The target is a DUF721 domain-containing protein, or possibly one domain of it, from unclassified Candidatus Peregrinibacteria. The site is a mostly helical surface where aromatic and aliphatic side chains lie among polar ones, and the binder is a nanobody.

Target sequence: MPFVPLSTLIPKTAAKYALKETLEASWVVYQCTQILNTDFPQLASSLQVSRYKNKILTIQTQTACVAQEIKLNQANFAKALKQKGIIVNKISLKIGSK

Starting nanobody: QVQLVESGGGLVQAGGSLRLSCAASGSISSNNIMGWYRQAPGKQRELVAAIILDILEKYADSVKGRFTISRDNAKNTVYLQMNSLKPGDTAVYYCNLFDFGDGGTKNYWGQGTQVTVSS

Numbering is sequential along each chain, with no antibody scheme. Every structure and every effect on binding here is computed, not measured.

Initially, the nanobody's CDR2 covers target Leu23, Glu24 and Trp27, while CDR3 meets Ser26, Val29, Tyr30, Thr33 and Gln34. CDR1 and the framework add contacts with the aromatic rings. All mutations are in the nanobody, and each variant is built from and compared with the incumbent, the best design so far.

## Variant 1

What happens with Ile55→Met and Lys58→Tyr in CDR2, plus Asn107→Thr in CDR3?

Predicted affinity falls sharply, and no reliable binding pose emerges. In the incumbent, Ile55 touches target Leu23, Lys58 lies against Trp27 and forms a salt bridge with Glu24, and Asn107 hydrogen-bonds to Gln34. Tyrosine lacks the charge and threonine has less reach, but no single cause is isolated.

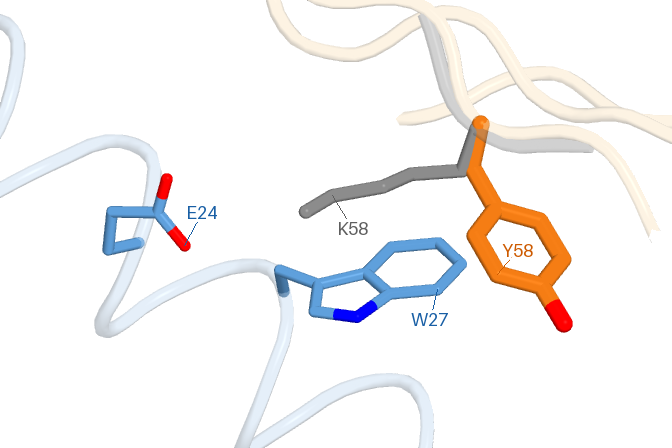
Lys58→Tyr near target Glu24 and Trp27, overlaid on the earlier pose, with the old side chain gray, the new one orange and target residues blue. The close-ups each come from a single predicted structure, whose polar contacts are dashed; the text counts only contacts that most of the models share.

## Variant 2

How does Ile52→Val in CDR2 fare?

Predicted affinity increases, and this becomes the incumbent. Isoleucine touches target Leu23 and Trp27, whereas valine here keeps only Leu23. The contacts do not explain the gain, though a smaller hydrophobic side chain may let the loop settle more easily.

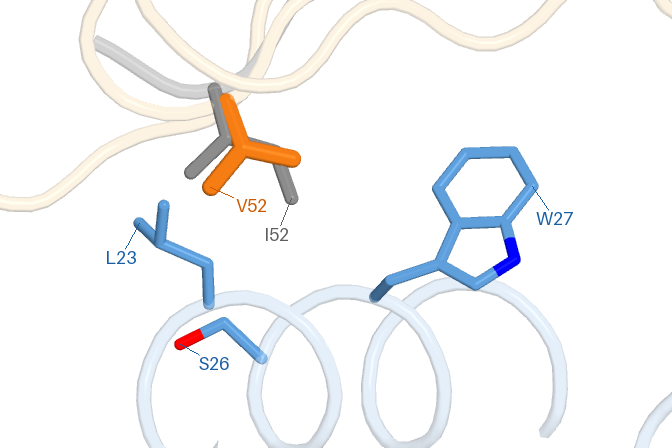
Ile52→Val with target Leu23, Ser26 and Trp27.

## Variant 3

What does Lys58→Arg do in CDR2?

Predicted affinity is essentially unchanged, so the incumbent stays. Arginine still rests on target Trp27 but loses the salt bridge to Glu24. Nanobody Leu56 also leaves Glu24, while Phe98 gains Val29. The salt bridge therefore seems dispensable.

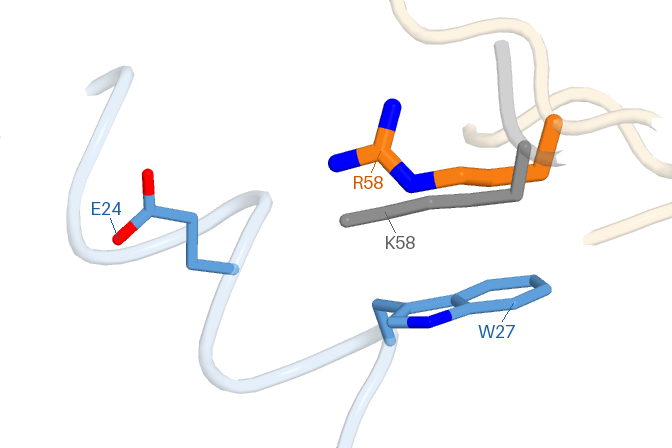
Lys58→Arg with target Glu24 and Trp27.

## Variant 4

What follows from Asp54→Gly in CDR2?

The predicted effect is positive, and glycine is carried forward. Neither residue makes lasting contact with the target, and nanobody Leu56 and Phe100 lose touch with target Glu24 and Val29, respectively. Any explanation is indirect: glycine may ease the loop's turn, or removing the charge may help.

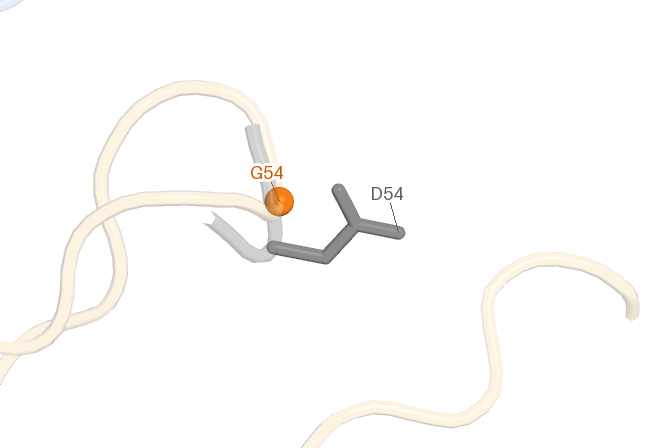
Asp54→Gly, with no target residue close enough to draw.

## Variant 5

How does Lys58→Arg behave alongside Gly54?

The calculation shows no real preference, and lysine stays. In this background, both residues simply lie against target Trp27. Each offers a long, positively charged side chain suited to an aromatic face.

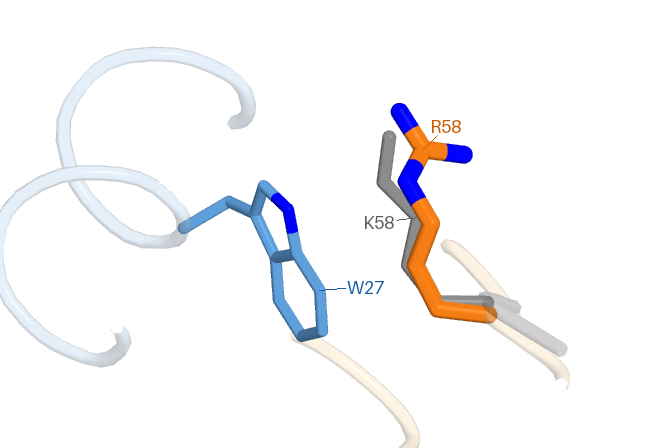
Lys58→Arg with target Trp27.

## Variant 6

What comes of Val52→Ile and Leu56→Trp in CDR2, with Asn96→Leu in CDR3?

The variant is strongly disfavored by the calculation and binds in a different modelled pose. Positions 52 and 56, formerly on target Leu23, lose their steady contacts, including Val52's with Trp27. Position 96 trades hydrogen bonds to Tyr30 and Gln34 for contact with Leu23. Added bulk, lost polarity or both could be responsible.

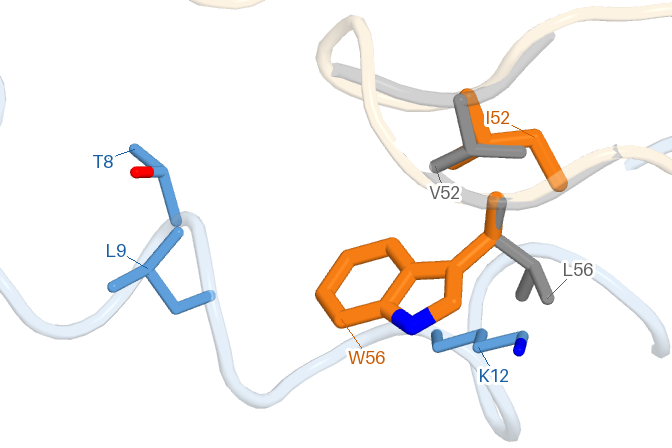
Val52→Ile and Leu56→Trp near target Thr8, Leu9 and Lys12, with the old binder overlaid on the new pose.

## Variant 7

What about Asn96→Leu alone?

Predicted affinity decreases steeply, and the nanobody cannot be placed with confidence. Leucine is close to asparagine in size but lacks the amide that hydrogen-bonds to target Tyr30 and Gln34. Those bonds probably help anchor CDR3, and this mutation could by itself account for the previous decline.

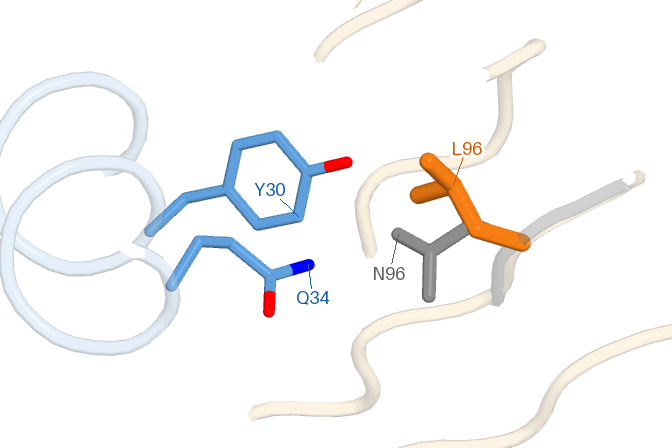
Asn96→Leu near target Tyr30 and Gln34, overlaid on the earlier pose.

## Variant 8

How do Ile33→Thr in CDR1, Lys58→His in CDR2 and Thr105→Lys in CDR3 combine?

The predicted effect is strongly negative, with no dependable pose. The original residues touch target Tyr30, Trp27 and Gln48, respectively. Threonine reduces hydrophobic surface, histidine is shorter and usually neutral, and lysine adds length and charge. Their effects cannot be separated.

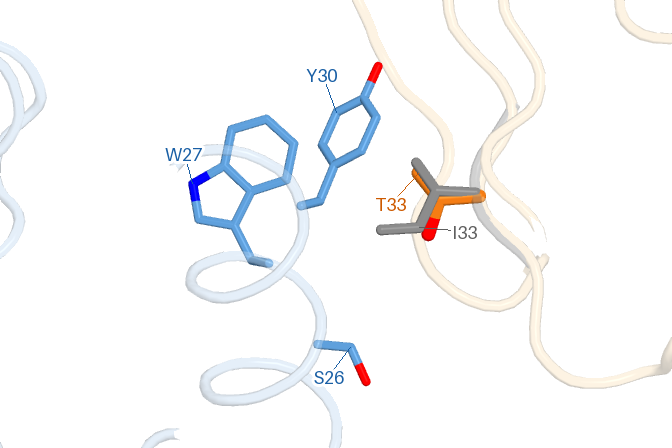
Ile33→Thr near target Ser26, Trp27 and Tyr30, overlaid on the earlier pose.

## Variant 9

What results from Ile33→Thr with Leu53→Val and Lys58→Arg in CDR2?

Predicted affinity falls a long way. Thr33 still meets target Tyr30, and Arg58 keeps Trp27 while forming a salt bridge with Glu24. However, Val53 only grazes Leu23 and Ser26, where leucine sat against Leu23, and nanobody Ala50 loses Trp27. Since Arg58 alone is neutral, thinner packing at 33 or 53 is the likelier cause.

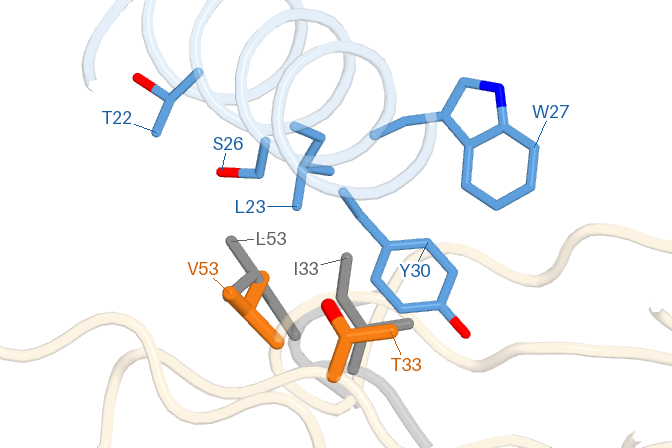
Leu53→Val and Ile33→Thr with target Thr22, Leu23, Ser26, Trp27 and Tyr30.

## Variant 10

How does Leu53→Lys fare together with Asn96→Met and Phe98→Asn in CDR3?

The calculation heavily disfavors this set and finds no convincing pose. A charge replaces the leucine beside target Leu23, methionine removes the amide bonded to Tyr30 and Gln34, and asparagine replaces the ring covering Val29, Tyr30 and Thr33. Any of these could contribute.

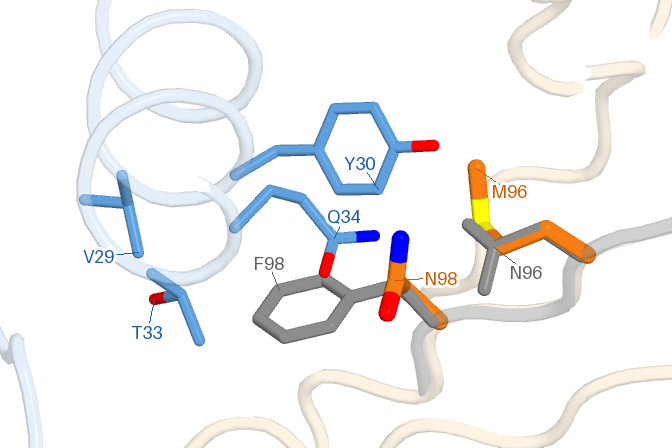
Phe98→Asn and Asn96→Met near target Val29, Tyr30, Thr33 and Gln34, overlaid on the earlier pose.

## Variant 11

What is the effect of Val52→Tyr, Phe98→Glu and Asn107→Thr?

Predicted affinity decreases greatly, leaving the pose uncertain. Tyrosine may crowd valine's place by target Leu23 and Trp27, glutamate brings charge to the patch around Val29 and Tyr30, and threonine may not reach Gln34. The variant does not distinguish among these explanations.

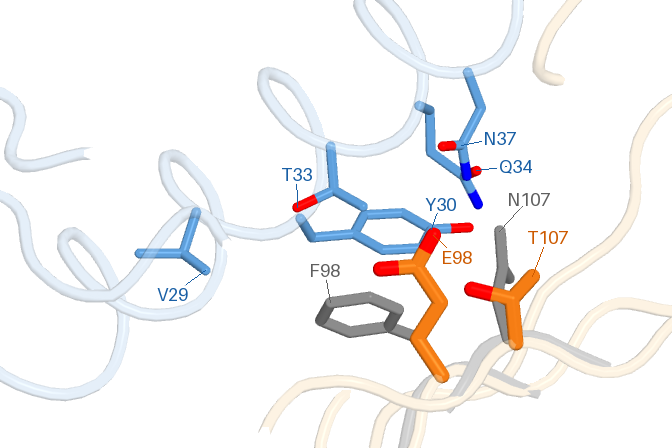
Phe98→Glu and Asn107→Thr near target Val29, Tyr30, Thr33, Gln34 and Asn37, overlaid on the earlier pose.

## Variant 12

What does Phe98→Asn do by itself?

Its predicted effect is large and negative. Asparagine keeps target Tyr30 but gives up Val29 and Thr33. Nanobody Asn107 also loses its hydrogen bond to Gln34, although Ile55 gains Leu19. A small amide apparently cannot replace the ring's broad surface.

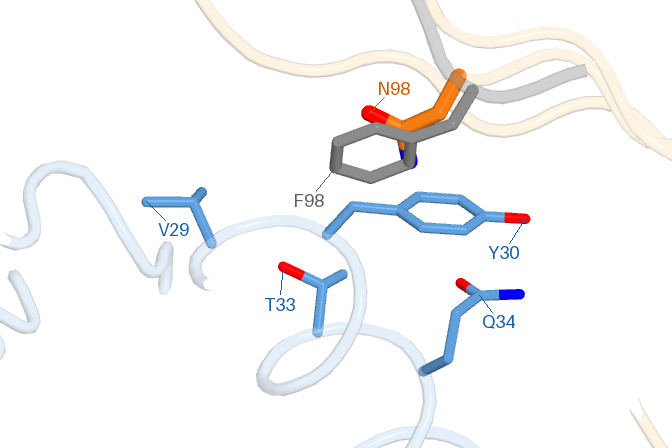
Phe98→Asn with target Val29, Tyr30, Thr33 and Gln34.

## Variant 13

What happens when Lys58→Arg joins Asp99→Glu and Gly101→Leu in CDR3?

Predicted affinity rises, and all three enter the incumbent. Arg58 touches target Trp27 as lysine does, while positions 99 and 101 make no steady contact before or after. Nanobody Leu53 gains Ser26, and Phe100 regains Val29. The CDR3 mutations flank Phe100 and may help position it, but neither is tested alone.

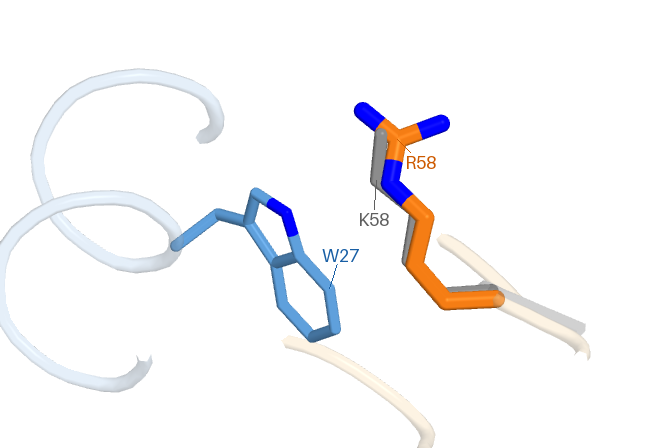
Lys58→Arg with target Trp27.

## Variant 14

How does Phe98→Thr fare in this background?

Predicted affinity falls drastically, and no trustworthy pose remains. Phenylalanine spans target Tyr30 and Thr33. Short, polar threonine probably leaves too much of that surface uncovered.

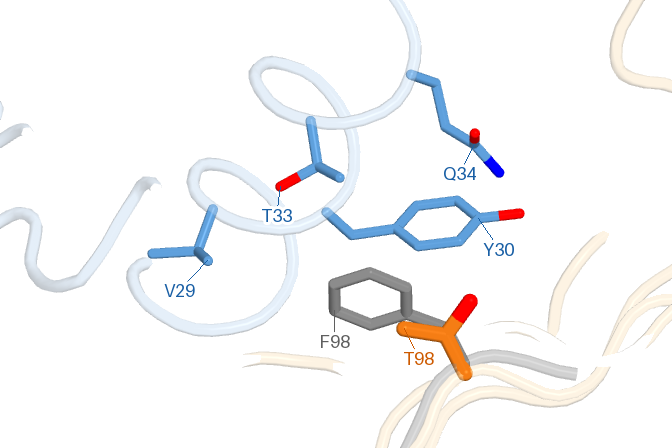
Phe98→Thr near target Val29, Tyr30, Thr33 and Gln34, overlaid on the earlier pose.

## Variant 15

What does Gly103→Ser change in CDR3?

Predicted affinity holds about level, and glycine is retained. Both residues merely brush target Gln48, suggesting that this peripheral position has room for a small side chain but gains little from it.

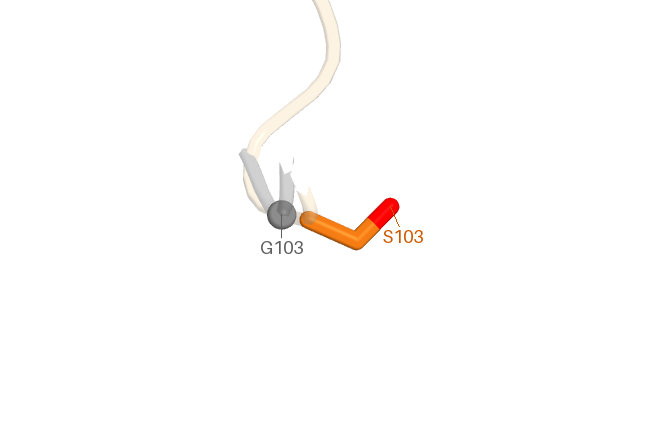
Gly103→Ser, with no target residue close enough to draw.

## Variant 16

How do Val52→Ile, Leu53→Phe and Leu56→Glu act together in CDR2?

The combination is strongly disfavored by the calculation, which settles on no reliable pose. All three original residues touch target Leu23, with Val52 also reaching Trp27 and Leu53 reaching Ser26. Extra bulk and a new charge may disrupt this hydrophobic cluster, though their shares are unknown.

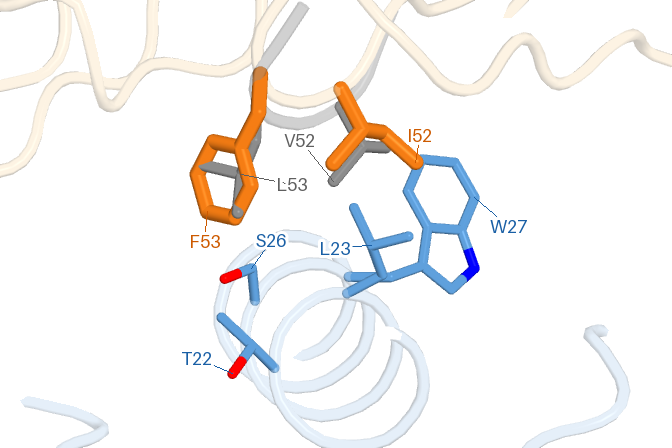
Leu53→Phe and Val52→Ile near target Thr22, Leu23, Ser26 and Trp27, overlaid on the earlier pose.

## Variant 17

What is the result of Phe98→Leu?

There is a steep decrease in predicted affinity. Leucine still touches target Tyr30 and Thr33, and nanobody Ile33 gains Ser26, so the contacts alone do not explain it. Together with the asparagine and threonine results, this suggests that the ring's size and flat shape matter beyond simple hydrophobicity.

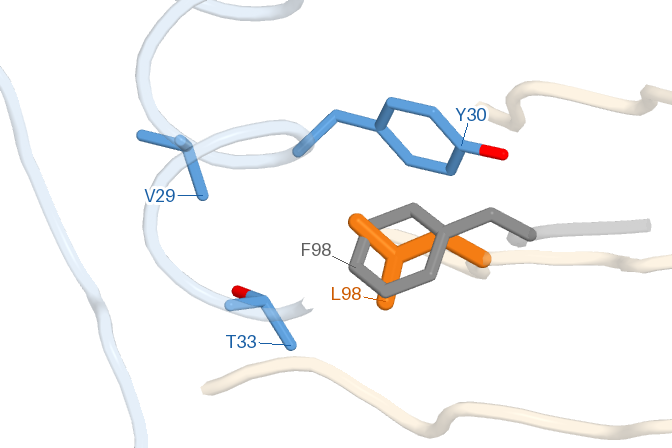
Phe98→Leu with target Val29, Tyr30 and Thr33.

## Variant 18

What follows from Leu53→Val and Ile55→Tyr in CDR2, with Phe100→Tyr in CDR3?

The predicted effect is markedly negative. Val53 keeps target Leu23 but loses Ser26, and Tyr55 adds Leu19 to its Leu23 contact. Tyr100 retains Ser26 and Val29, adds Ala25 and hydrogen-bonds to the Ser50 backbone. Elsewhere, nanobody Asn31 and Tyr37 gain hydrogen bonds to Ser26 and Gln34, respectively, and Ile33 reaches Ser26.

Extra contacts evidently need not mean a better fit. Leu53→Val also appears in the disfavored variant 9, making it a suspect, but it is never isolated.

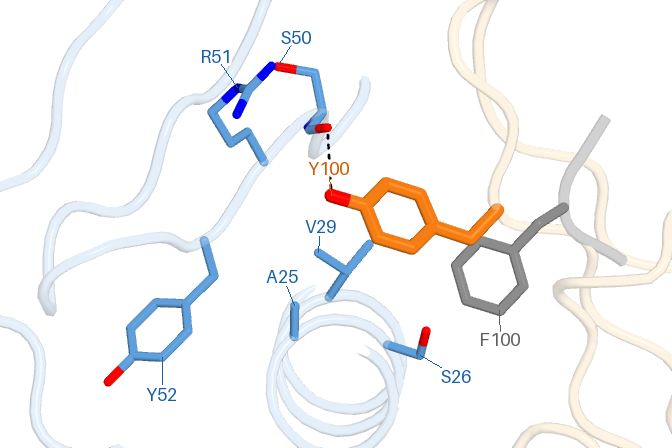
Phe100→Tyr with target Ala25, Ser26, Val29, Ser50, Arg51 and Tyr52.

## Variant 19

How does Asn107→Val in CDR3 fare?

Predicted affinity decreases, and asparagine stays. Valine cannot make the hydrogen bond to target Gln34 and only skims Thr33, Gln34 and Asn37. Nanobody Tyr37 gains a bond to Gln34, apparently without making up the loss. This polar edge seems to suit an amide better.

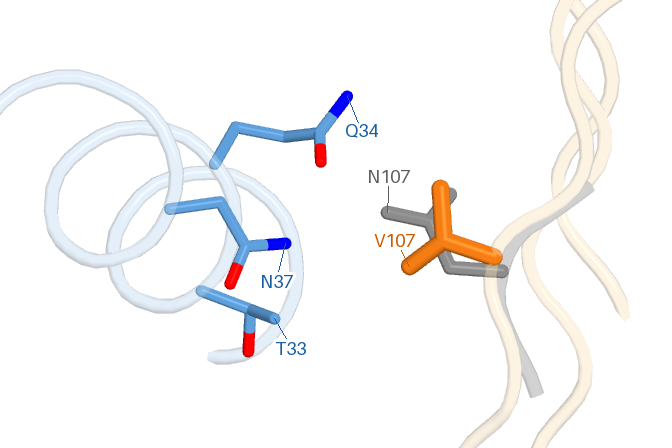
Asn107→Val with target Thr33, Gln34 and Asn37.

## The resulting design

Variant 13 is the best overall, carrying Ile52→Val, Asp54→Gly, Lys58→Arg, Asp99→Glu and Gly101→Leu. Its predicted affinity is far above the starting design's, and its interface is modelled with confidence.

Final nanobody: QVQLVESGGGLVQAGGSLRLSCAASGSISSNNIMGWYRQAPGKQRELVAAIVLGILERYADSVKGRFTISRDNAKNTVYLQMNSLKPGDTAVYYCNLFEFLDGGTKNYWGQGTQVTVSS

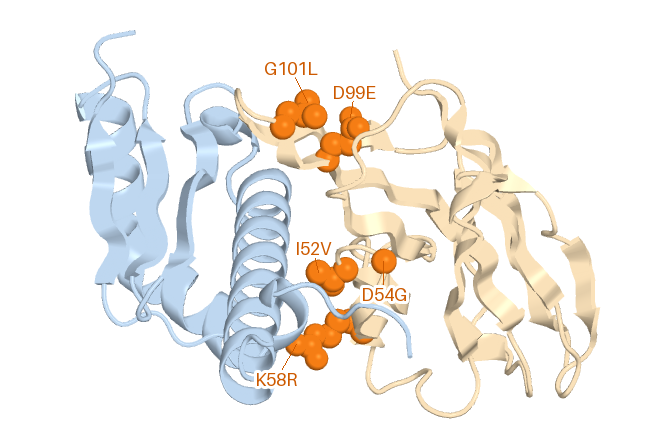
The whole final complex, with the target pale blue, the binder pale orange and side chains that differ from the start as orange spheres.

## What the target wants

The predictions favor a binder that covers the target's hydrophobic helical face and pairs with its polar groups. The clearest preferences are in the nanobody's CDR3: aromatic Phe98 against target Tyr30 and Thr33, Asn96 hydrogen-bonded to Tyr30 and Gln34, and, less critically, Asn107 bonded to Gln34.

Around target Leu23 and Trp27, they favor compact Val52 among the binder's Leu53, Ile55 and Leu56, with either lysine or arginine at 58. The Glu24 salt bridge appears optional. Binder Ile33 and Tyr37 meet Tyr30, Leu47 and Ala50 meet Trp27, and Phe100 covers Ser26 and Val29, though none is tested alone. Loop positions without steady contacts also matter: Gly54 is favored, as is the combination of Glu99 and Leu101 with Arg58.

The predictions argue against smaller or polar replacements for Phe98 and hydrophobic replacements for Asn96 or Asn107. On weaker evidence from combined mutations, they also discourage shortening Ile33 or Leu53 and adding bulk or charge to the cluster around target Leu23.